# Reshaping a nanobody against an Acb2/Tad1 hairpin domain protein

The target is a bacterial Acb2/Tad1 hairpin domain-containing protein, or possibly one domain of it: MSKLSAEQEADLDHAYGYHAPSPDQIERYAAINAAAKNFERVVLEQCPSSADRSAAQRQIRDARMTANRSIALHK

The binder is a 118-residue nanobody (VHH), which starts as: QWQLVESGGGLVQAGGSLRLSCTASGFSSIIDVMGWYRQTAGNEREWVAFIYIDGTIYYADSVKGRFTISRDNAKNTVYLQMNSLKPEDTAVYYCATLDGSRDYSFSWGQGTPVTVSS

A model of the two together, with the target as the first chain:
Amino acid sequence: MSKLSAEQEADLDHAYGYHAPSPDQIERYAAINAAAKNFERVVLEQCPSSADRSAAQRQIRDARMTANRSIALHK
Amino acid sequence: QWQLVESGGGLVQAGGSLRLSCTASGFSSIIDVMGWYRQTAGNEREWVAFIYIDGTIYYADSVKGRFTISRDNAKNTVYLQMNSLKPEDTAVYYCATLDGSRDYSFSWGQGTPVTVSS
């Protein structure tokens, strides 16, 4: 097994470090969160209760988190 | 569960002052960013000021020099001192918090109306 390169270690430190948000980033998080909430609302209103609906809810919440992470980690 | 309670809004003459406060309750962890937004009828909310746990402060250009944000971490309370108020400052003011450490969740208060008459 090989050790990680210095670049790989730096990437991990960046990915798992705290990134204090700027006011612009806060605006972007608010927009993404609002859109995700609205999408989940429509799913609850329009879809019958089922395993597929529950999965859709989880996937919306995951997409929100991933989208916001792309903002937070952008250099 | 998070709750944000604003107070201090009201009617004031142009050139006057108001002090808004917002207390956060139900939080079990440190609130990293607290701040204020405002919204006029028919428009999107706009940020006014943010204050971070480390003391960093940002102001929107439209309020610099007139508004002062501060926080009391022991009380989880954020304040907005609004001086030299203008009719264009008329809006509903919302307290906001952001947990930027994990999931970027955003919380809003109910809003406190501020009216600045000419």
């Amino acid at each position: 097994m090989s050790k990680l390169s210095a670049e790989q270690e730096a990437d991990l430190d960046h990915a798992y470090g705290y990134h204090a948000p700027s006011p612009d980033q806060i605006e972007r998080y608010a927009a993404i969160n609002a859109a995700a909430k609205n999408f989940e609302r429509v799913v609850l209103e329009q879809c019958p209760s089922s395993a597929d609906r529950s999965a859709a809810q989880r996937q919306i919440r995951d997409a929100r988190m991933t989208a916001n992470r792309s903002i937070a980690l952008h250099k | 569960q998070w709750q944000l309670v604003e107070s201090g809004g009201g009617l004031v003459q142009a050139g006057g002052s108001l002090r808004l406060s917002c207390t956060a309750s139900g939080f079990s962890s440190i609130i990293d960013v607290m701040g204020w937004y405002r919204q006029t009828a028919g428009n999107e909310r706009e940020w006014v000021a943010f204050i971070y746990i480390d003391g960093t402060i940002y102001y929107a250009d439209s309020v610099k020099g007139r508004f002062t944000i501060s926080r009391d971490n022991a009380k989880n309370t954020v304040y907005l001192q609004m001086n030299s108020l203008k009719p264009e400052d008329t809006a509903v003011y919302y307290c906001a918090t952001l947990d930027g450490s994990r999931d970027y969740s955003f919380s809003w208060g109910q809003g406190t109306p501020v009216t600045v008459s000419s």

The site on the target combines loop residues Y18, H19, P21 and S22 with two helical stretches. One presents P23, I26, E27, Y29, A30 and N33, and the other R64, M65, N68, R69 and A72. Numbering runs sequentially along each chain and follows no antibody scheme.

All structures and outcomes here are computed predictions, untested at the bench. Each step alters the template, meaning the best design so far, in its binding loops (CDRs). The starting nanobody cannot be placed reliably on the target, so its contacts are unknown.

## Step 1: F50H

Q: The binder's F50, a CDR2 phenylalanine with no established contacts, becomes histidine. Which is predicted to bind more strongly, variant or template?

A: The template. Histidine keeps a ring but is smaller and more polar, so this position may need hydrophobic bulk. Neither design has a dependable pose to confirm that.

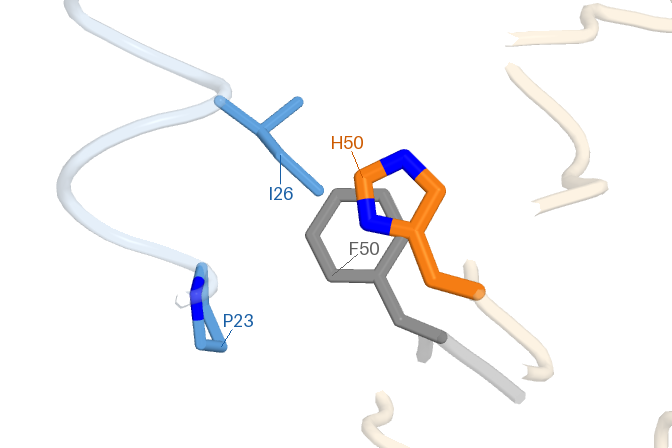
F50H near target P23 and I26, with the old side chain in gray, the new one in orange and target residues in blue. The close-ups each come from a single predicted structure, whose polar contacts are dashed; the description keeps to bonds found in a majority of the models.

## Step 2: F50R+Y58V

Q: With arginine for F50 and valine for Y58, both in CDR2, would the binder be expected to hold on more firmly?

A: No, less firmly. Losing two aromatic rings may remove useful packing surface, though the effects of the two substitutions cannot be separated.

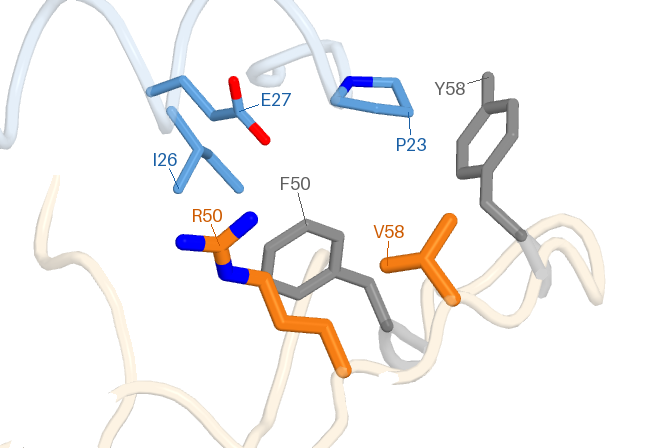
F50R+Y58V beside target P23, I26 and E27.

## Step 3: D32N

Q: In CDR1, acidic D32 becomes its neutral amide counterpart, asparagine. Does the variant gain or lose predicted affinity?

A: Neither, so D32 stays. Its negative charge seems to matter little in this template.

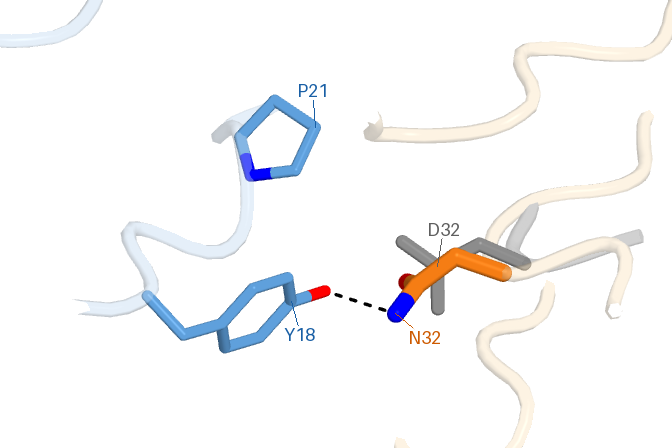
D32N with target Y18 and P21.

## Step 4: Y52D

Q: Aspartate replaces the CDR2 tyrosine Y52. Does that help or hurt modelled binding?

A: It hurts. A short, charged side chain is plausibly a poor stand-in for a broad aromatic surface, although the pose is too uncertain to identify a lost contact.

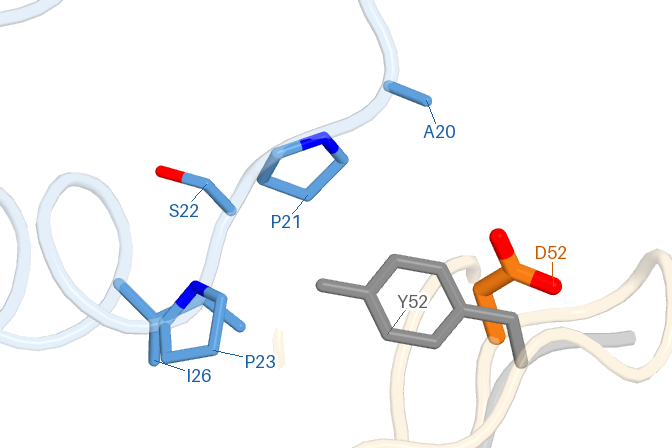
Y52D alongside target A20, P21, S22, P23 and I26.

## Step 5: S101Y

Q: In CDR3, small S101 grows into tyrosine. How should the variant rank against the template in predicted binding?

A: Level with it. The added ring brings no evident benefit, and serine remains.

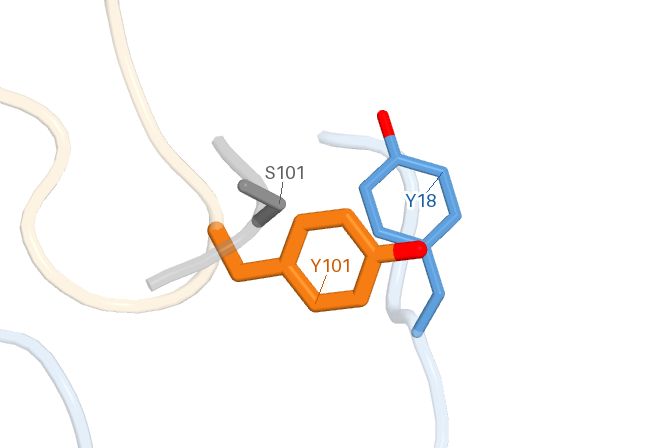
S101Y near target Y18.

## Step 6: D103Y+Y104N

Q: CDR3 trades D103 for tyrosine and its neighbour Y104 for asparagine. Is the pair computed to be affinity-enhancing, affinity-reducing or neutral?

A: Affinity-reducing. Perhaps a ring at 103 cannot make up for one removed at 104, but either substitution could be responsible.

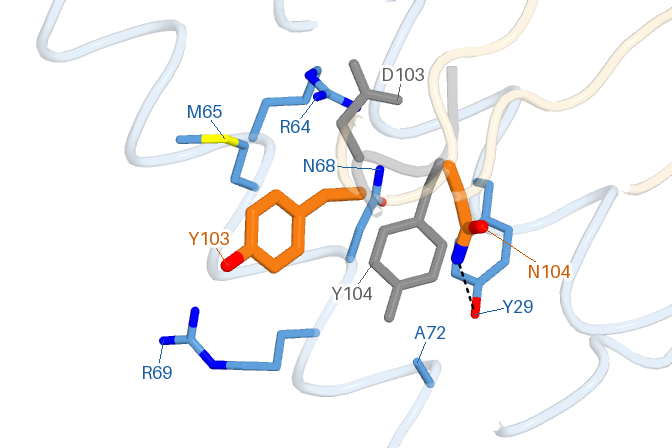
D103Y+Y104N among target Y29, R64, M65, N68, R69 and A72.

## Step 7: V33R+Y104W

Q: V33 in CDR1 becomes arginine, and Y104 in CDR3 becomes tryptophan. Does the prediction favor variant or template?

A: Neither; they look equivalent, and the template stands. Tryptophan may preserve what the tyrosine ring offers, or the two changes may offset each other.

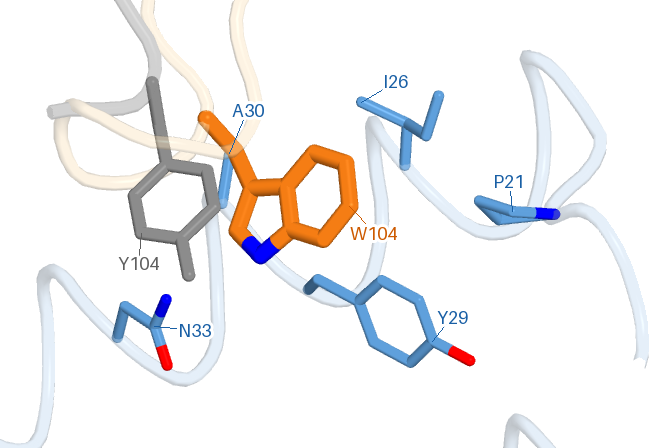
Y104W with target P21, I26, Y29, A30 and N33, the old binder overlaid on the new pose.

## Step 8: D103G

Q: If D103 in CDR3 is cut back to glycine, is the modelled grip any firmer?

A: No, it is about as firm as before, and glycine is not adopted. The aspartate side chain appears dispensable here.

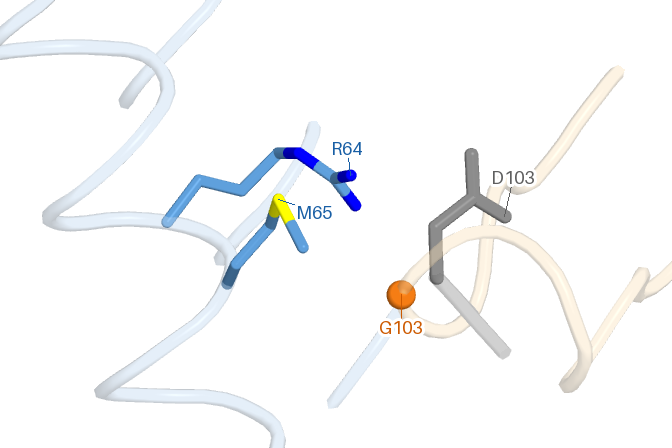
D103G beside target R64 and M65.

## Step 9: I30R

Q: Hydrophobic I30 in CDR1 gives way to positively charged arginine. Is affinity expected to rise or fall?

A: Neither, and I30 stays. Indifference to such different chemistry suggests that this position contributes little.

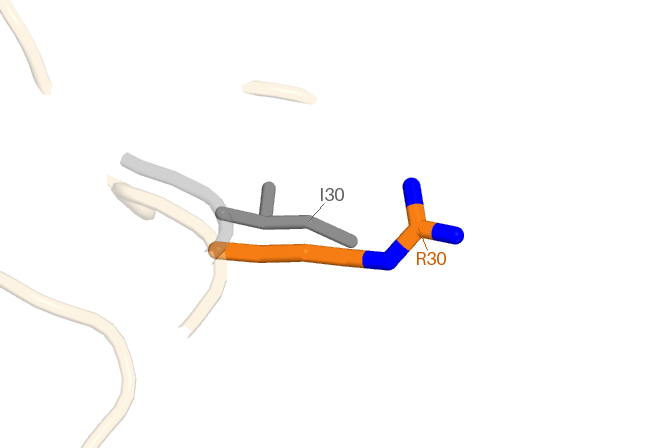
I30R, with no target residue close enough to draw.

## Step 10: Y58W+D103G

Q: Tryptophan replaces Y58 in CDR2, while glycine replaces D103 in CDR3. Does the combination help or hurt predicted binding?

A: Neither, so both are left behind. Since D103G alone is also neutral, position 58 seems to tolerate a larger aromatic ring without profiting from it.

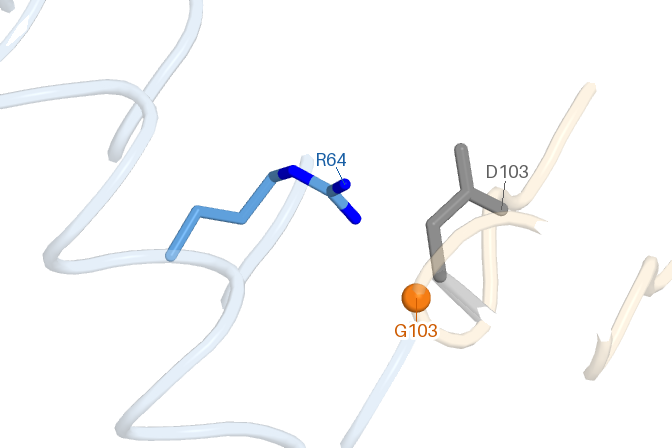
The D103G half of the pair, near target R64.

## Step 11: G100R+F106K

Q: CDR3 takes on two positive charges, arginine for G100 and lysine for F106. Where does the variant rank in computed binding?

A: Level with the template, which is retained. Without a trustworthy pose, there are no contacts to explain why such drastic changes make so little difference.

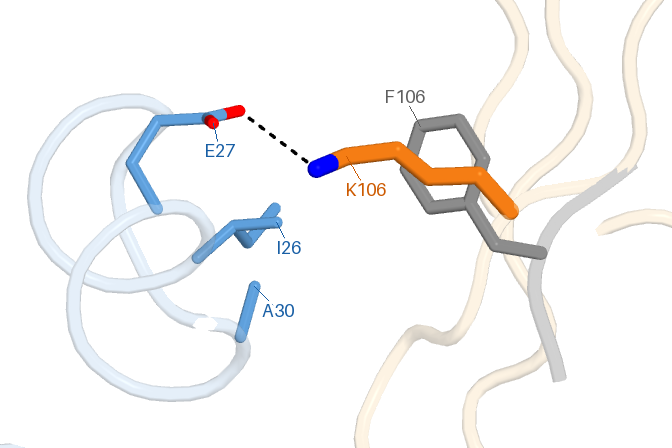
F106K near target I26, E27 and A30, the old binder superimposed on the new pose.

## Step 12: F50S

Q: F50 in CDR2 shrinks to serine. Is that predicted to enhance affinity, reduce it or leave it alone?

A: To reduce it. Histidine, serine and arginine (the last in a pair) all fare worse than phenylalanine, which points to a need for a large nonpolar side chain.

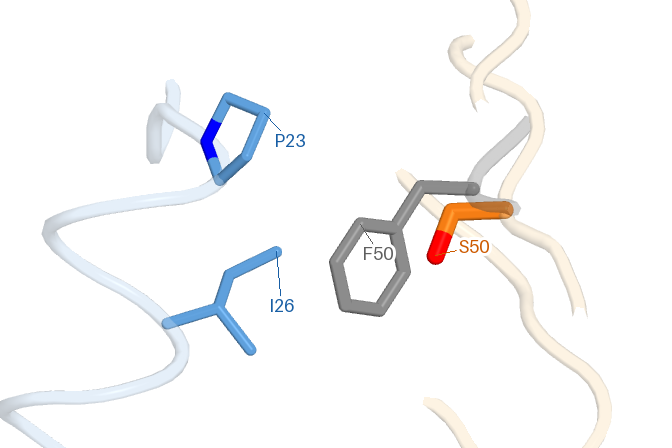
F50S beside target P23 and I26.

## Step 13: S28T

Q: S28 in CDR1 becomes threonine, keeping its hydroxyl and adding a methyl group. Which design is modelled as the stronger binder?

A: Neither; they look alike. The extra methyl apparently adds nothing useful, and S28 stays.

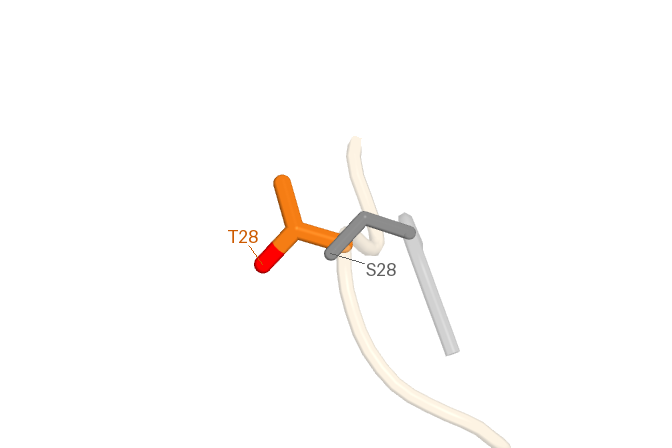
S28T, with no target residue near enough to show.

## Step 14: F106V

Q: With valine in place of aromatic F106 in CDR3, would the predicted hold be firmer?

A: No, about the same, and F106 remains. Together with the earlier lysine variant, this suggests that the ring is not essential in this template.

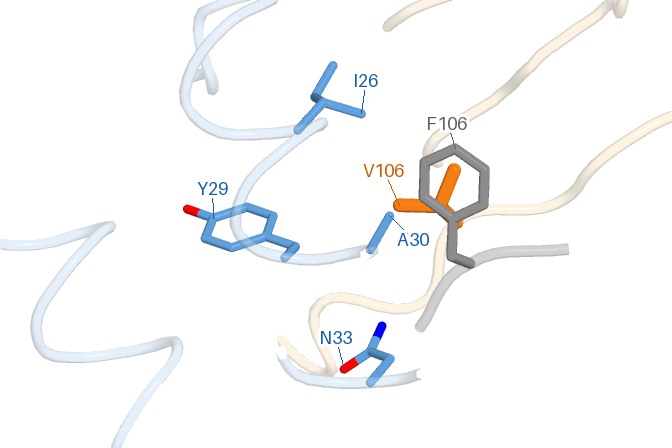
F106V with target I26, Y29, A30 and N33.

## Step 15: G100V

Q: G100 in CDR3, which has no side chain and no established contacts, becomes valine. Does the variant gain or lose predicted affinity?

A: It gains, and becomes the new template. The nanobody now has a credible pose, with V100 resting against target Y18 and P21. Valine probably suits the nonpolar faces of these rings, and it may also steady a loop that glycine leaves flexible. Arginine here, paired with F106K, brings no gain, so merely adding a side chain may not suffice.

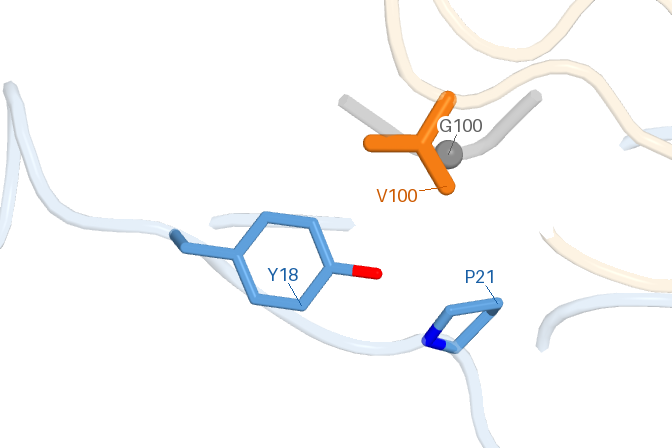
G100V beside target Y18 and P21.

## Step 16: S105L

Q: S105 in CDR3 only grazes target N33 and R64. Does replacing it with leucine help or hurt modelled binding?

A: It helps, and L105 joins V100 in the template. The leucine lies against target R64. Arginine is charged at its tip but has a hydrocarbon stem, so a larger nonpolar neighbour can plausibly turn a glancing touch into useful packing.

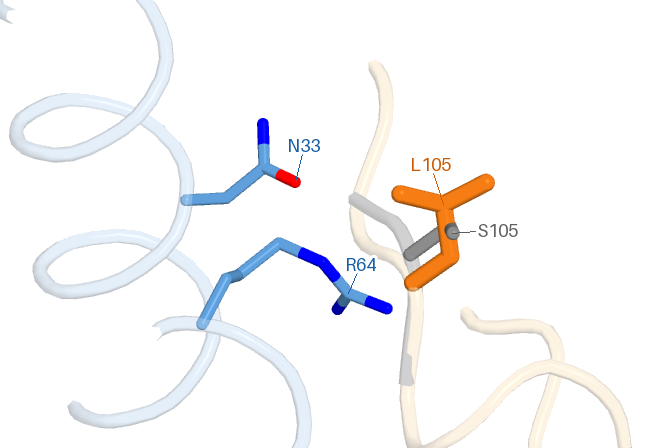
S105L near target N33 and R64.

## Step 17: I53K+D103M

Q: I53 in CDR2, which makes no consistent target contact, becomes lysine. D103 in CDR3, which touches target M65 and hydrogen-bonds through its backbone to target R64 and N68, becomes methionine. How should the variant rank in predicted binding?

A: Above the template, so both substitutions carry forward. M103 keeps the backbone bonds and the M65 contact, and also reaches target R69. K53 finds no regular partner, and the binder's framework residue W47 loses its contact with target P23. Methionine's longer, nonpolar side chain offers a plausible explanation, but neither substitution is tested alone, so the gain belongs to the pair.

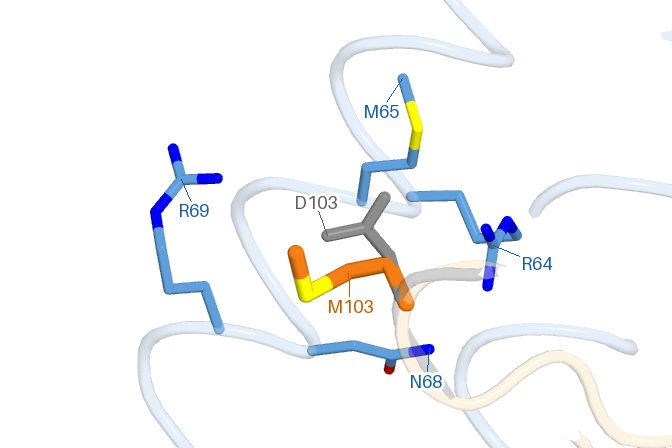
D103M among target R64, M65, N68 and R69.

## Step 18: S29Y

Q: The binder's S29, in CDR1 and without a persistent target contact, becomes tyrosine. Is this expected to be affinity-enhancing, affinity-reducing or neutral?

A: Neutral, and the template is unchanged. The tyrosine forms no lasting contact either, which probably explains the result.

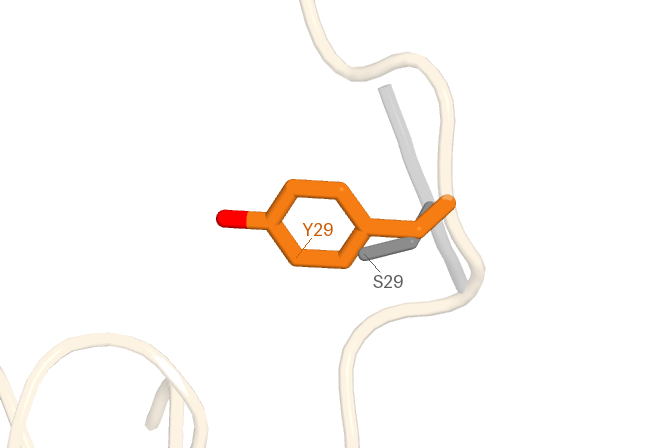
Binder S29Y, with no target residue within drawing range.

## Step 19: S29Y+L98V

Q: The binder's S29, still without a regular partner, becomes tyrosine. L98 in CDR3, which sits against target P21 and target Y29, shortens to valine. Which is predicted to bind more strongly, variant or template?

A: The variant, and both substitutions are kept. V98 contacts target I26 instead, while binder V33 loses its own contact with I26. Binder Y29 again makes no consistent contact. Because S29Y alone is neutral, L98V is the likely source of the gain. The compact valine may settle more comfortably against the target helix, though this exchange of contacts does not by itself explain the improvement.

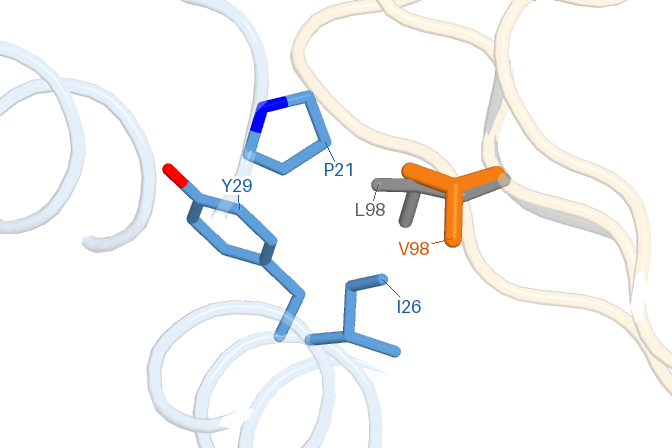
L98V with target P21, I26 and Y29.

## The result: S29Y+I53K+L98V+G100V+D103M+S105L

The best design overall is: QWQLVESGGGLVQAGGSLRLSCTASGFSYIIDVMGWYRQTAGNEREWVAFIYKDGTIYYADSVKGRFTISRDNAKNTVYLQMNSLKPEDTAVYYCATVDVSRMYLFSWGQGTPVTVSS

It ranks far above the starting nanobody in predicted binding, and its interface is modelled with confidence.

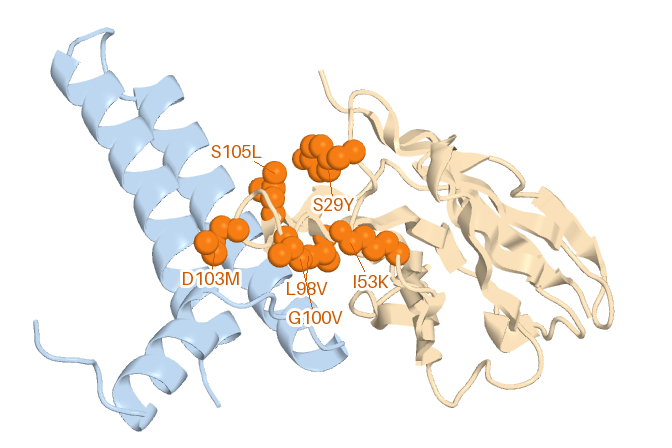
The whole final complex, with the target in pale blue, the binder in pale orange and side chains that differ from the start as orange spheres.

## What this target wants from a binder

The predictions favor a CDR3 rich in nonpolar side chains. Compact valines suit positions 98 and 100, the first against target I26 and the second against target Y18 and P21. Longer side chains meet the other helical stretch, with leucine 105 on target R64 and methionine 103 on target M65 and R69. Binder Y104 covers target P21, Y29 and A72, while binder F106 lies over target I26, A30 and N33, although its ring appears replaceable in the starting design.

Hydrogen bonds accompany this packing, many from the binder's backbone: R102 to target R64, M103 to target R64 and N68, and F106 to target N33. Binder Y104 also bonds to the backbone of target H19, and binder D32 to target Y18.

Outside CDR3, the predictions favor keeping aromatic residues around the target's prolines. In the final model, binder F50 meets target P23 and I26, and binder Y52 rests on target P21 and bonds to its backbone, which may explain why polar replacements fare poorly at both positions. Binder Y58 and W47 also touch target P23 in that model, and framework Y37 hydrogen-bonds to target E27.

The changes to avoid are polar or charged replacements for F50 and Y52 and, less certainly, removal of the rings at 58 and 104, each tested only in a pair. The CDR1 substitutions tried alone offer no predicted gain. The favored design keeps its aromatic CDR2 surface and its CDR3 backbone bonds, and surrounds those bonds with nonpolar side chains sized to fit.